Researcher: The surface this antibody Fv covers is a patch of strands, short helices and a loop, mixing hydrophobic and acidic side chains, on ketohydroxyglutarate aldolase from Actinomycetota.

The target sequence, possibly one domain of the protein: MTHVSVTVDDGHLAALDGVVEGLRARGMQVDQVLDGLGIITGSVPPDAAGGLAAVAGVASVDEQLGVQLPPPDAPVQ

The starting design: VH: EVQLVESGGGLVQPGGSLRLSCAASGFTVGDDIMHWVRQAPGKGLEWVAYIIADINIADYADSVKGRFTISADTSKNTAYLQMNSLRAEDTAVYYCARTEIPPGRQKLRGMDYWGQGTLVTVSS VL: DIQMTQSPSSLSASVGDRVTITCRASQDIRSFLAWYQQKPGKAPKLLIYSASSLQSGVPSRFSGSGSGTDFTLTISSLQPEDFATYYCQQMYGRTFTFGQGTKVEIK

Folding the sequences together gives this model.
């Protein structure tokens, strides 16, 4: 399981339930929904992480481990 | 039990740089939202930046974007504000504050703990 | 950025008065609004979050209401320790803008 954070686009900030459903349908185990901020955190099988960006309302997906901000050319941990 | 202590303020010339620190105790910096909020002398509060260190998310007020960088070192339980290209209008008391991130899906509870503030003066 | 406008900028009141402060957001922020109290030389103190939820340890004479763009902080019976400056703050999206403040002074 890879830990991820999903940033929701501005147009879906009031419609997080649908975004959460879409993420779960792609195999994400949702841990937190930061309502208002539009950030959804959780874990997903590594082979499914790439598909989260296609979910309606997703602006970005960040694969993260711990508290590091990786350099652009460093492995994500 | 929860404490935030700012440090690193001082006098700096326009165009200069300064790094503020916010040492936290009673909670883990990476688990929550850490903010910087400033207040110019005799003026109101201005939100500056936040970070959620465990998920690598940060954002900034337009007035400081491109000049200021918020960061955290969870091994030291400390948040930082790197301030570059300082201007006279950046003169303010700088507070750090935290917002608890509750488990599951709950609304954020505002900035419930604040430090004492550290003064930054940008002057020739 | 979402802009927050408080009204009034200042007011004078007597102990025991009912005080009402309003805050207007430049766009719909649902209920993502907090209220803070600040006394001179001190850091702000959280009073209300989520528009109407009272922070632990805050006296029940403080209350908040509203949603969308229009919000109100009410002090039902003003006490001597309530003379301070009050700020609203939106927490919607990825910015946390404050109103300009309302100073409550003793009459």
């Amino acid at each position: 399981m890879t830990h991820v954070s999903v940033t929701v686009d501005d147009g879906h900030l009031a419609a997080l339930d649908g975004v959460v459903e879409g993420l779960r349908a792609r195999g994400m185990q949702v841990d937190q929904v930061l309502d208002g901020l539009g950030i959804i955190t959780g874990s997903v099988p590594p082979d499914a992480a790439g598909g989260l960006a296609a979910v309606a309302g997703v602006a970005s997906v960040d694969e993260q481990l711990g508290v590091q901000l990786p350099p652009p050319d460093a492995p994500v941990q | 039990e929860v404490q935030l202590v700012e440090s690193g303020g001082g006098l700096v010339q326009p165009g200069g740089s300064l790094r503020l620190s916010c040492a936290a105790s009673g909670f883990t910096v990476g688990d929550d939202i850490m903010h910087w909020v400033r207040q110019a002398p005799g003026k109101g509060l201005e939100w500056v930046a936040y970070i959620i260190a465990d998920i690598n998310i940060a954002d900034y007020a337009d007035s400081v974007k491109g000049r200021f960088t918020i960061s955290a070192d969870t091994s030291k339980n400390t948040a930082y504000l790197q301030m570059n290209s300082l201007r006279a209008e950046d003169t303010a008391v700088y507070y750090c504050a935290r917002t608890e991130i509750p488990p599951g899906r709950q609304k954020l509870r505002g900035m419930d703990y604040w430090g004492q503030g550290t003064l930054v003066t940008v002057s020739s | 950025d979402i802009q927050m406008t408080q009204s009034p900028s200042s007011l004078s009141a007597s102990v025991g008065d009912r005080v009402t402060i309003t805050c207007r957001a430049s766009q719909d922020i649902r209920s993502f609004l907090a209220w803070y109290q600040q006394k001179p030389g001190k850091a702000p103190k959280l009073l209300i979050y989520s528009a109407s939820s009272l922070q632990s340890g805050v006296p029940s004479r403080f209350s908040g209401s509203g949603s969308g763009t229009d919000f109100t902080l009410t002090i039902s019976s003003l006490q001597p320790e309530d003379f301070a400056t009050y700020y609203c703050q939106q927490m919607y999206g990825r910015t946390f803008t404050f109103g300009q403040g309302t100073k409550v002074e003793i009459k």

What holds them together?

Modeller: All structures and binding effects here are computational predictions, with no experimental measurements behind them. Numbering is sequential along each chain. Heavy-chain CDR-H2 rests on target Ile39, Thr41 and Gln64, while CDR-H3 covers target Val33, Leu34 and Leu37 and pairs with Asp17. Light-chain loops cover target Leu13 and Gly36 and form salt bridges with Asp10 and Asp35.

Researcher: How does the first round, heavy-chain p.Gln106Ile with light-chain p.Phe32Thr, fare?

Modeller: Predicted affinity is lower. Heavy-chain Gln106 only grazed target Val33, whereas light-chain Phe32 lay against target Asp35 and Gly36. Losing that ring may matter, but the variant cannot be placed reliably.

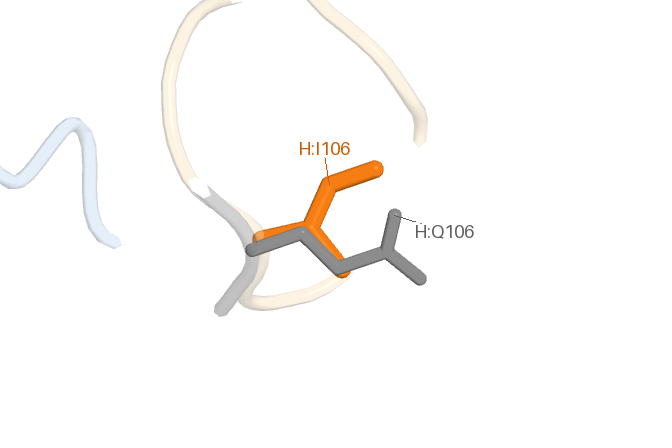
Heavy-chain p.Gln106Ile, old side chain gray and new orange, with no target residue (blue in other close-ups) near enough to draw. Dashes in these pictures mark polar contacts in a single prediction; a bond that most other predictions lack is treated as absent in the text.

Researcher: And heavy-chain p.Asp54Ile with light-chain p.Tyr92Lys?

Modeller: The pair is predicted to be deleterious. Heavy-chain Asp54 brushed target Gln64, and light-chain Tyr92 covered target Leu13. Lysine may suit that leucine poorly, though the new contacts are uncertain.

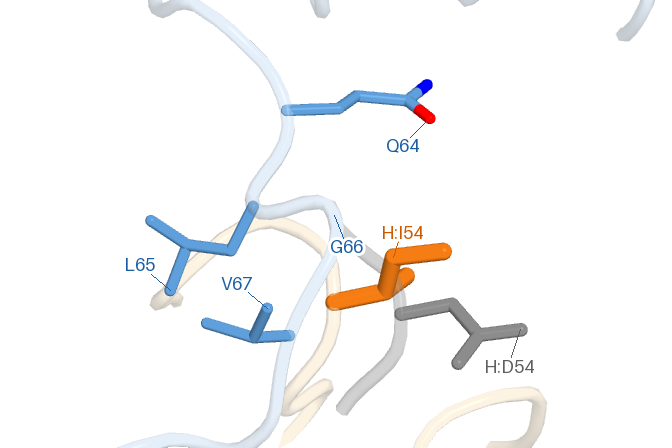
Heavy-chain p.Asp54Ile near target Gln64, Leu65, Gly66 and Val67.

Researcher: What about heavy-chain p.Arg105Tyr with light-chain p.Tyr92Arg?

Modeller: Predicted affinity is lower. Tyrosine cannot replace the salt bridge from heavy-chain Arg105 to target Asp17, and the ring beside target Leu13 is removed. Without a dependable pose, either explanation is tentative.

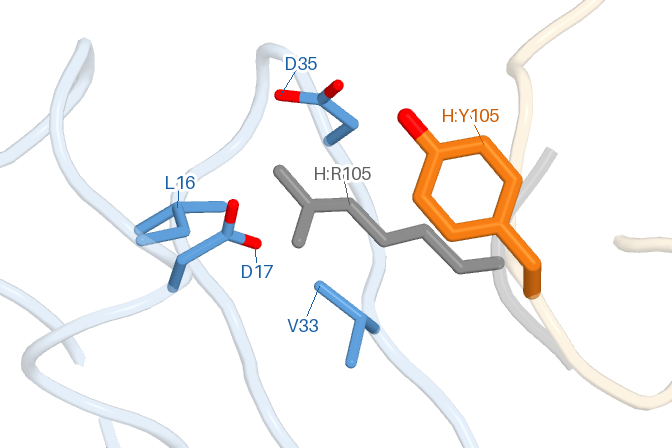
Heavy-chain p.Arg105Tyr, laid onto the earlier design's pose, with target Leu16, Asp17, Val33 and Asp35.

Researcher: Next comes heavy-chain p.Pro102Trp/p.Leu108Pro.

Modeller: This is predicted to be beneficial, and both edits carry forward. Heavy-chain Trp102 makes a backbone hydrogen bond to target Gln32, which proline hardly reached. Heavy-chain Pro108 gives up leucine's packing against target Leu37 and just skims Asp35, but heavy-chain Tyr50 now covers that target leucine. New backbone bonds join heavy-chain Gly104 to target Asp31 and heavy-chain Gln106 to target Val33. Together the edits may reshape CDR-H3 to pair with the target strand.

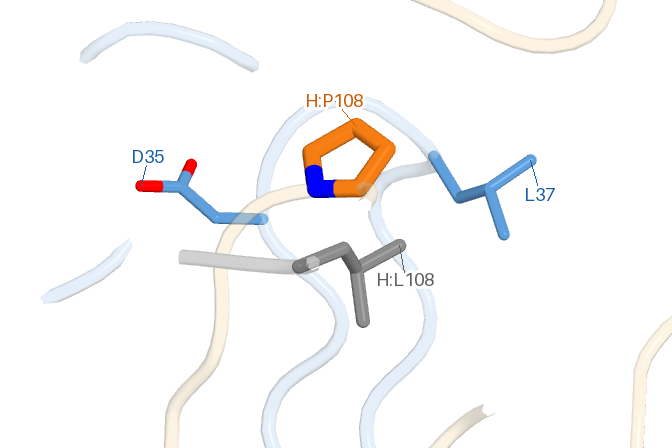
Heavy-chain p.Leu108Pro beside target Asp35 and Leu37.

Researcher: On that design, heavy-chain p.Tyr50Asp with light-chain p.Tyr92Gln?

Modeller: Predicted affinity is much lower. Heavy-chain Asp50 abandons target Leu37, and light-chain Gln92 leaves target Leu13, merely grazing Gly36. The pose shifts, and light-chain Arg94 loses its salt bridge to target Asp10. Smaller polar groups probably cover these leucines poorly.

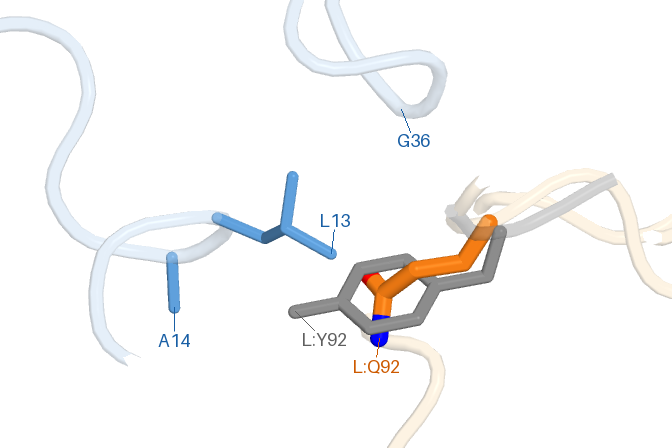
Light-chain p.Tyr92Gln with target Leu13, Ala14 and Gly36.

Researcher: Heavy-chain p.Ile52Met with light-chain p.Gly93Tyr?

Modeller: They are predicted to be deleterious. Heavy-chain Met52 firms up a marginal contact with target Leu34. Light-chain Tyr93 meets target Asp10 and Leu13 but loses glycine's backbone bond to target Gly36, which the added packing may not repay.

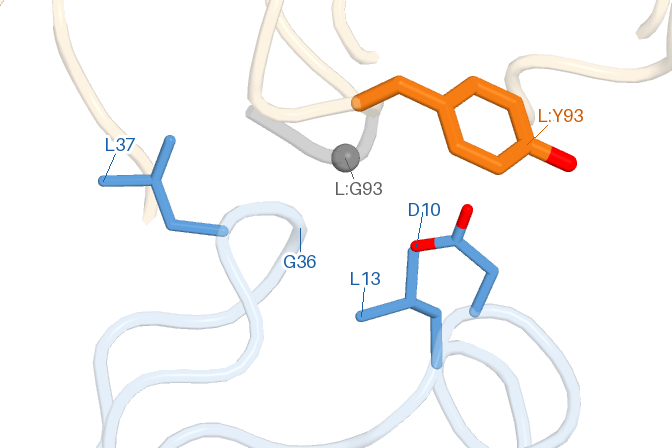
Light-chain p.Gly93Tyr among target Asp10, Leu13, Gly36 and Leu37.

Researcher: What does light-chain p.Phe32Tyr/p.Met91Asn do?

Modeller: Predicted affinity is higher, making this the best design so far. Light-chain Tyr32 still lies on target Asp35 and Gly36, and light-chain Asn91, like methionine, scarcely reaches that glycine. Heavy-chain Arg105 and Pro108 gain packing against target Asp35, the proline also against Gly36, while light-chain Arg30 loses its salt bridge to that aspartate. The benefit may therefore be indirect.

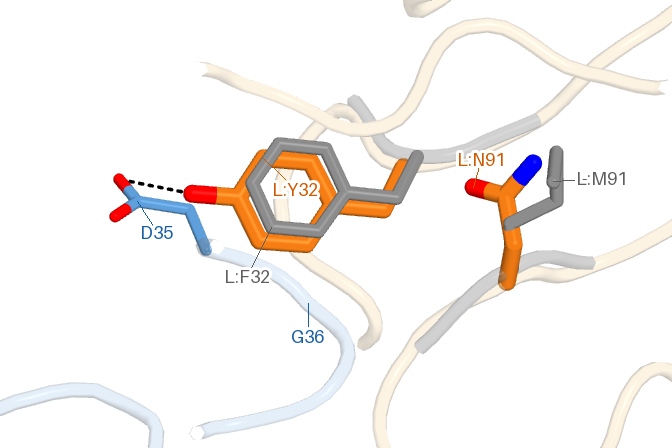
Light-chain p.Phe32Tyr/p.Met91Asn beside target Asp35 and Gly36.

Researcher: From there, heavy-chain p.Tyr50Ile/p.Ile101Trp?

Modeller: This round is predicted to be strongly deleterious. Heavy-chain Trp101 keeps target Leu34 and adds Gln32, but heavy-chain Ile50 hardly reaches target Leu37. Light-chain Arg94 also loses contacts with target Thr7 and Val8, suggesting a disturbance across the interface.

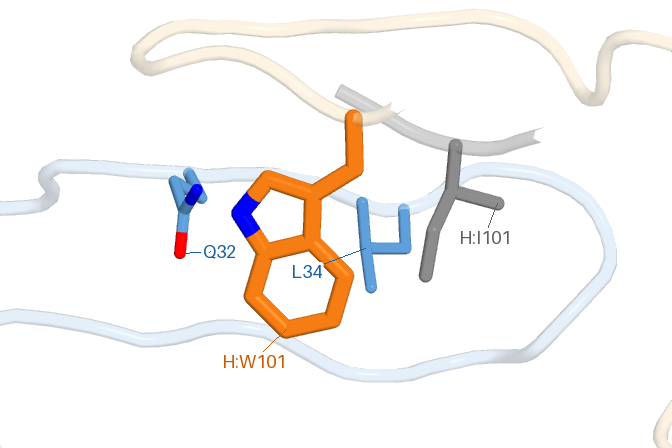
Heavy-chain p.Ile101Trp with target Gln32 and Leu34.

Researcher: And light-chain p.Arg30Lys/p.Tyr32Pro?

Modeller: Predicted affinity is far lower. Light-chain Lys30 retains contact with target Ala14, but light-chain Pro32 leaves target Asp35 and Gly36, and light-chain Gly93 loses its backbone bond. A flat ring probably fits over the target glycine better than proline does.

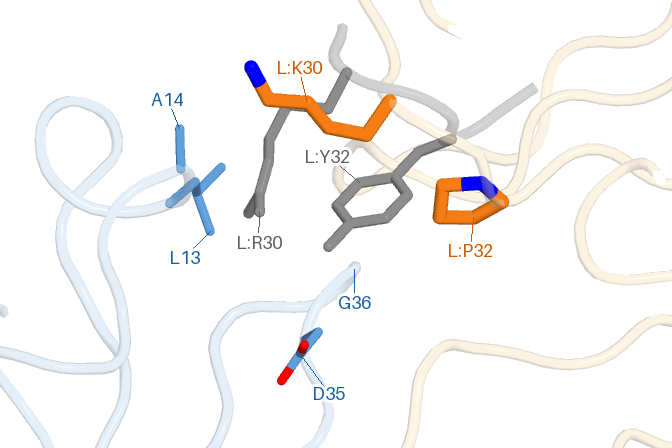
Light-chain p.Arg30Lys/p.Tyr32Pro with target Leu13, Ala14, Asp35 and Gly36.

Researcher: Heavy-chain p.Gly104Asp with light-chain p.Arg94Lys?

Modeller: The combination is predicted to be highly deleterious. In a shifted pose, heavy-chain Asp104 still bonds to target Val33 but no longer to Asp31. Light-chain Lys94 preserves the salt bridge to target Asp10 yet loses Thr7 and Leu37. Glycine's flexibility and arginine's branched hydrogen-bonding group may both matter.

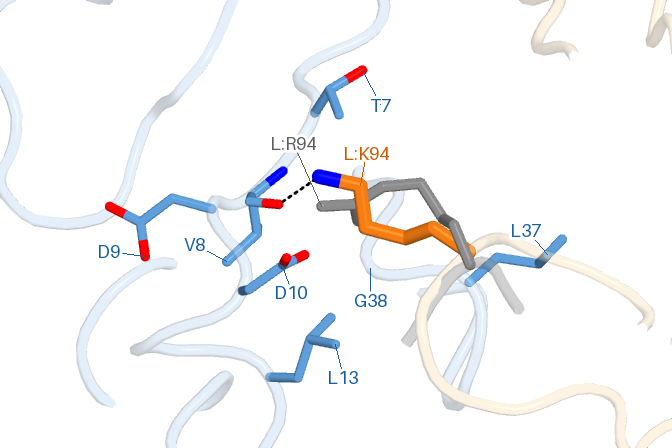
Light-chain p.Arg94Lys among target Thr7, Val8, Asp10, Leu13 and Leu37.

Researcher: How about heavy-chain p.Pro108Gly with light-chain p.Tyr32Ser?

Modeller: Predicted affinity is much lower. Both original rings pressed against target Asp35 and Gly36, and neither small replacement maintains a contact. Backbone bonds to target Gln32 and Gly36 also disappear, perhaps because the loops loosen.

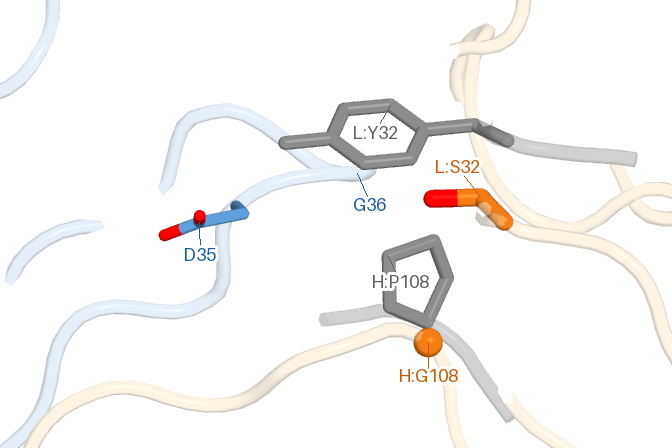
Light-chain p.Tyr32Ser and heavy-chain p.Pro108Gly near target Asp35 and Gly36.

Researcher: Light-chain p.Tyr32Arg/p.Arg94Pro?

Modeller: These are predicted to be strongly deleterious. The binder sits differently, with light-chain Arg32 trading ring packing for a salt bridge to target Asp35 and a hydrogen bond to Val33. Light-chain Pro94 meets only target Gly36, losing the bonds to Val8, Asp10 and Leu37, which probably outweighs those gains.

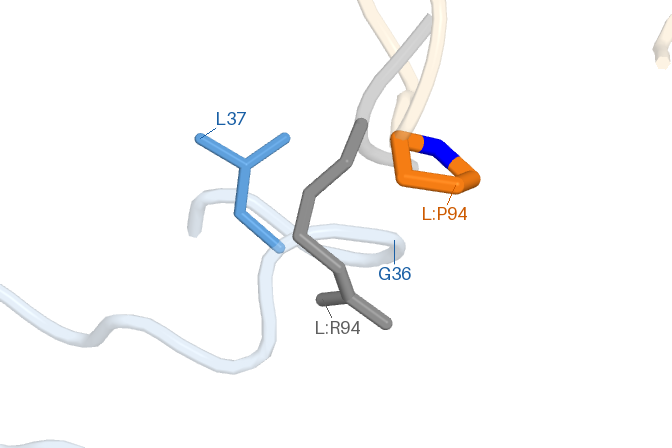
Light-chain p.Arg94Pro with target Gly36 and Leu37, the old binder laid onto the new pose.

Researcher: What of heavy-chain p.Arg105Lys with light-chain p.Tyr92Phe?

Modeller: Predicted affinity is lower. Light-chain Phe92 keeps target Leu13 and adds Gly36, but the pose shifts and heavy-chain Lys105 loses arginine's salt bridges to target Asp17 and Asp35. Positive charge alone seems insufficient there.

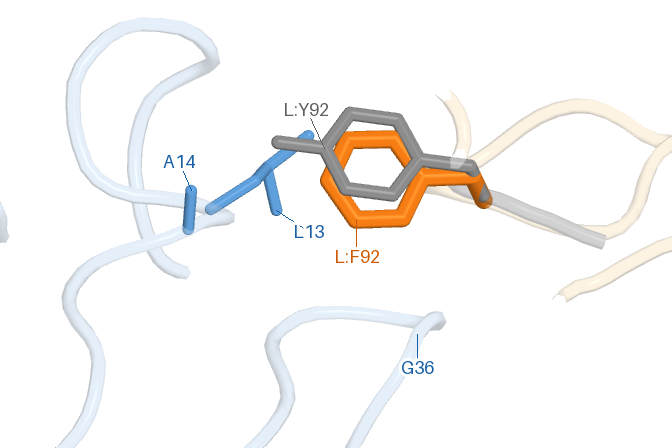
Light-chain p.Tyr92Phe beside target Leu13, Ala14 and Gly36.

Researcher: And heavy-chain p.Ile101Leu/p.Gln106His?

Modeller: That is predicted to be deleterious. Both positions still contact target Leu34, and the backbone bonds to target Val33 and Asp35 persist, so local contacts do not explain it. Elsewhere, heavy-chain Pro108 moves from target Asp35 and Gly36 to Leu37, which heavy-chain Tyr50 releases.

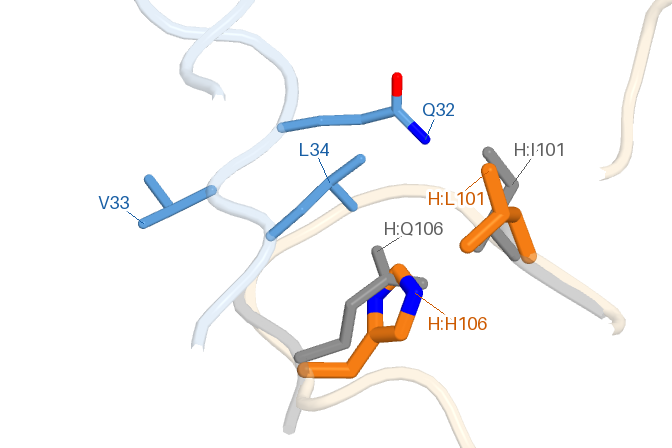
Heavy-chain p.Ile101Leu/p.Gln106His along target Gln32, Val33 and Leu34.

Researcher: Heavy-chain p.Trp102Pro/p.Gln106Asn?

Modeller: Here predicted affinity is far lower. Backbone bonds to target Gln32, Val33 and Asp35 give way to glancing contacts. Proline restricts the backbone and lacks an amide hydrogen, so it may disrupt strand pairing, although asparagine could contribute too.

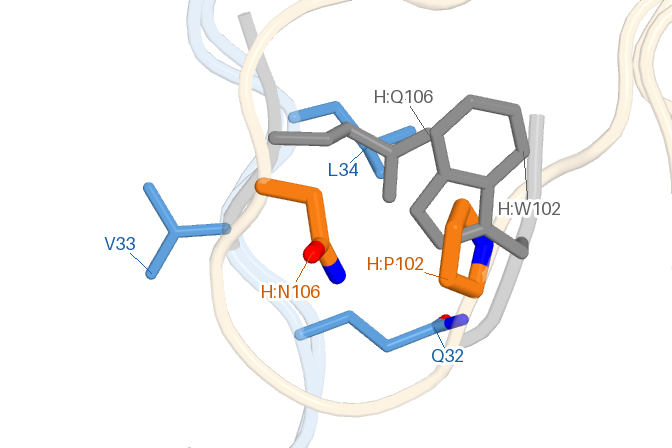
Heavy-chain p.Trp102Pro/p.Gln106Asn along target Gln32, Val33 and Leu34.

Researcher: How does heavy-chain p.Ile55Asn/p.Arg105Phe compare?

Modeller: Its predicted affinity is lower. Heavy-chain Asn55 exchanges packing against target Ser5, Thr41 and Gln64 for a backbone bond to that serine. Heavy-chain Phe105 still covers target Val33 and Asp35 but cannot form salt bridges. Either loss could be responsible.

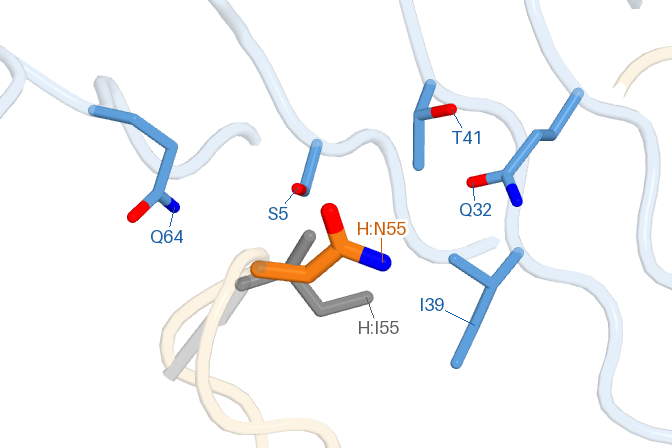
Heavy-chain p.Ile55Asn among target Ser5, Gln32, Ile39, Thr41 and Gln64.

Researcher: Heavy-chain p.Ile57Arg with light-chain p.Thr95Ile?

Modeller: They are predicted to be beneficial, and both join the best design so far. Heavy-chain Arg57 keeps the packing against target Ile39 and adds a hydrogen bond to Thr7, plausibly using both its long stem and its polar tip. Target Gln64 trades packing with heavy-chain Ile55 for a backbone bond from heavy-chain Asp54. Light-chain position 95 has no lasting target contact before or after, but could help indirectly.

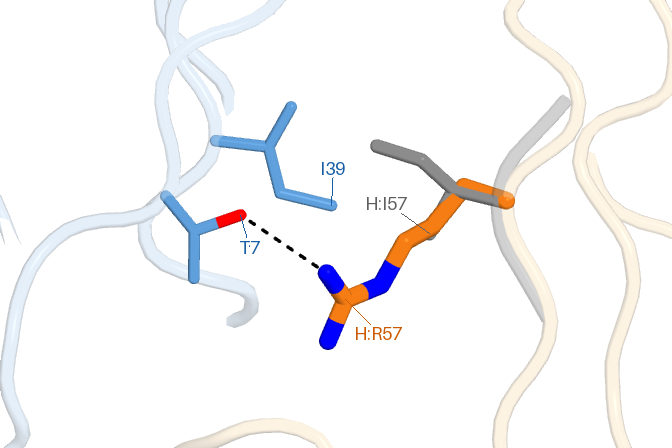
Heavy-chain p.Ile57Arg with target Thr7 and Ile39, the old binder laid onto the new pose.

Researcher: And heavy-chain p.Arg105Tyr with light-chain p.Gly93Phe?

Modeller: Predicted affinity is much lower. Heavy-chain Tyr105 hydrogen-bonds to target Asp35 but forfeits both salt bridges. Light-chain Phe93 keeps the backbone bond to target Gly36, yet takes over target Leu13 from light-chain Tyr92. Lost charge and crowding are both plausible causes.

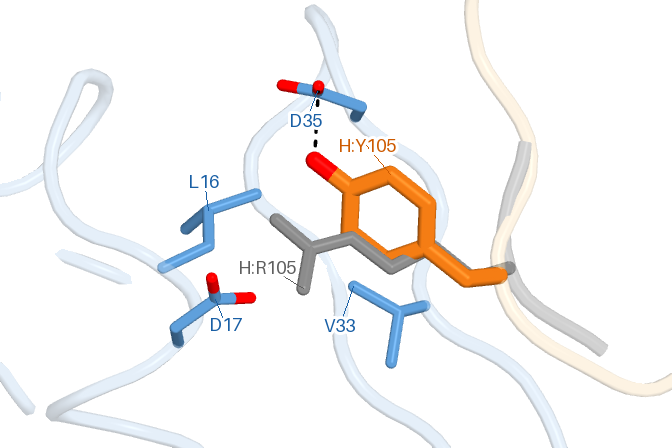
Heavy-chain p.Arg105Tyr with target Leu16, Asp17, Val33 and Asp35.

Researcher: Which design is best overall?

Modeller: The one combining heavy-chain p.Ile57Arg/p.Pro102Trp/p.Leu108Pro with light-chain p.Phe32Tyr/p.Met91Asn/p.Thr95Ile. Its predicted affinity is far higher than the starting design's, and its interface is modelled with confidence.

Its sequence: VH: EVQLVESGGGLVQPGGSLRLSCAASGFTVGDDIMHWVRQAPGKGLEWVAYIIADINRADYADSVKGRFTISADTSKNTAYLQMNSLRAEDTAVYYCARTEIWPGRQKPRGMDYWGQGTLVTVSS VL: DIQMTQSPSSLSASVGDRVTITCRASQDIRSYLAWYQQKPGKAPKLLIYSASSLQSGVPSRFSGSGSGTDFTLTISSLQPEDFATYYCQQNYGRIFTFGQGTKVEIK

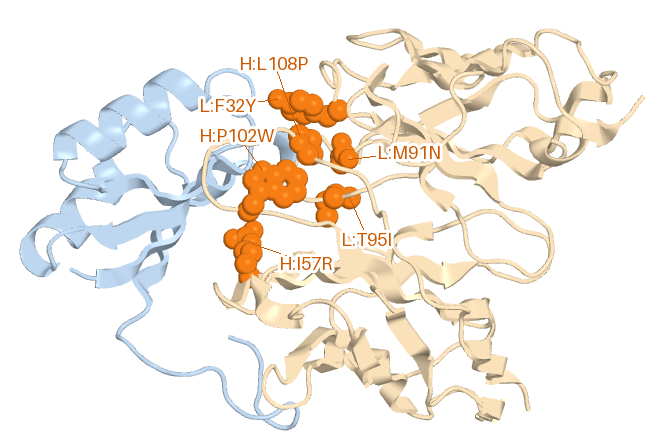
The final complex, target pale blue and binder pale orange, with side chains that differ from the start as orange spheres.

Researcher: So what does this target want from a binder?

Modeller: The edits come in pairs, so individual preferences are inferred. The predictions favor a CDR-H3 backbone paired along target Asp31 to Asp35, with heavy-chain Trp102, Gly104 and Gln106 bonding and Pro108 alongside. They favor arginines at the acidic sites: heavy-chain Arg105 for target Asp17 and Asp35, and light-chain Arg94 for target Asp10.

They also favor aromatic cover, from heavy-chain Tyr50 on target Leu37, light-chain Tyr92 on target Leu13, and light-chain Tyr32 on target Asp35 and Gly36. Aliphatic heavy-chain Ile55 and Ile101 suit the strands, where heavy-chain Arg57 both packs and hydrogen-bonds. They disfavor swapping those rings for small or charged groups, enlarging heavy-chain Gly104 or light-chain Gly93, and replacing the salt-bridging arginines, even with lysine.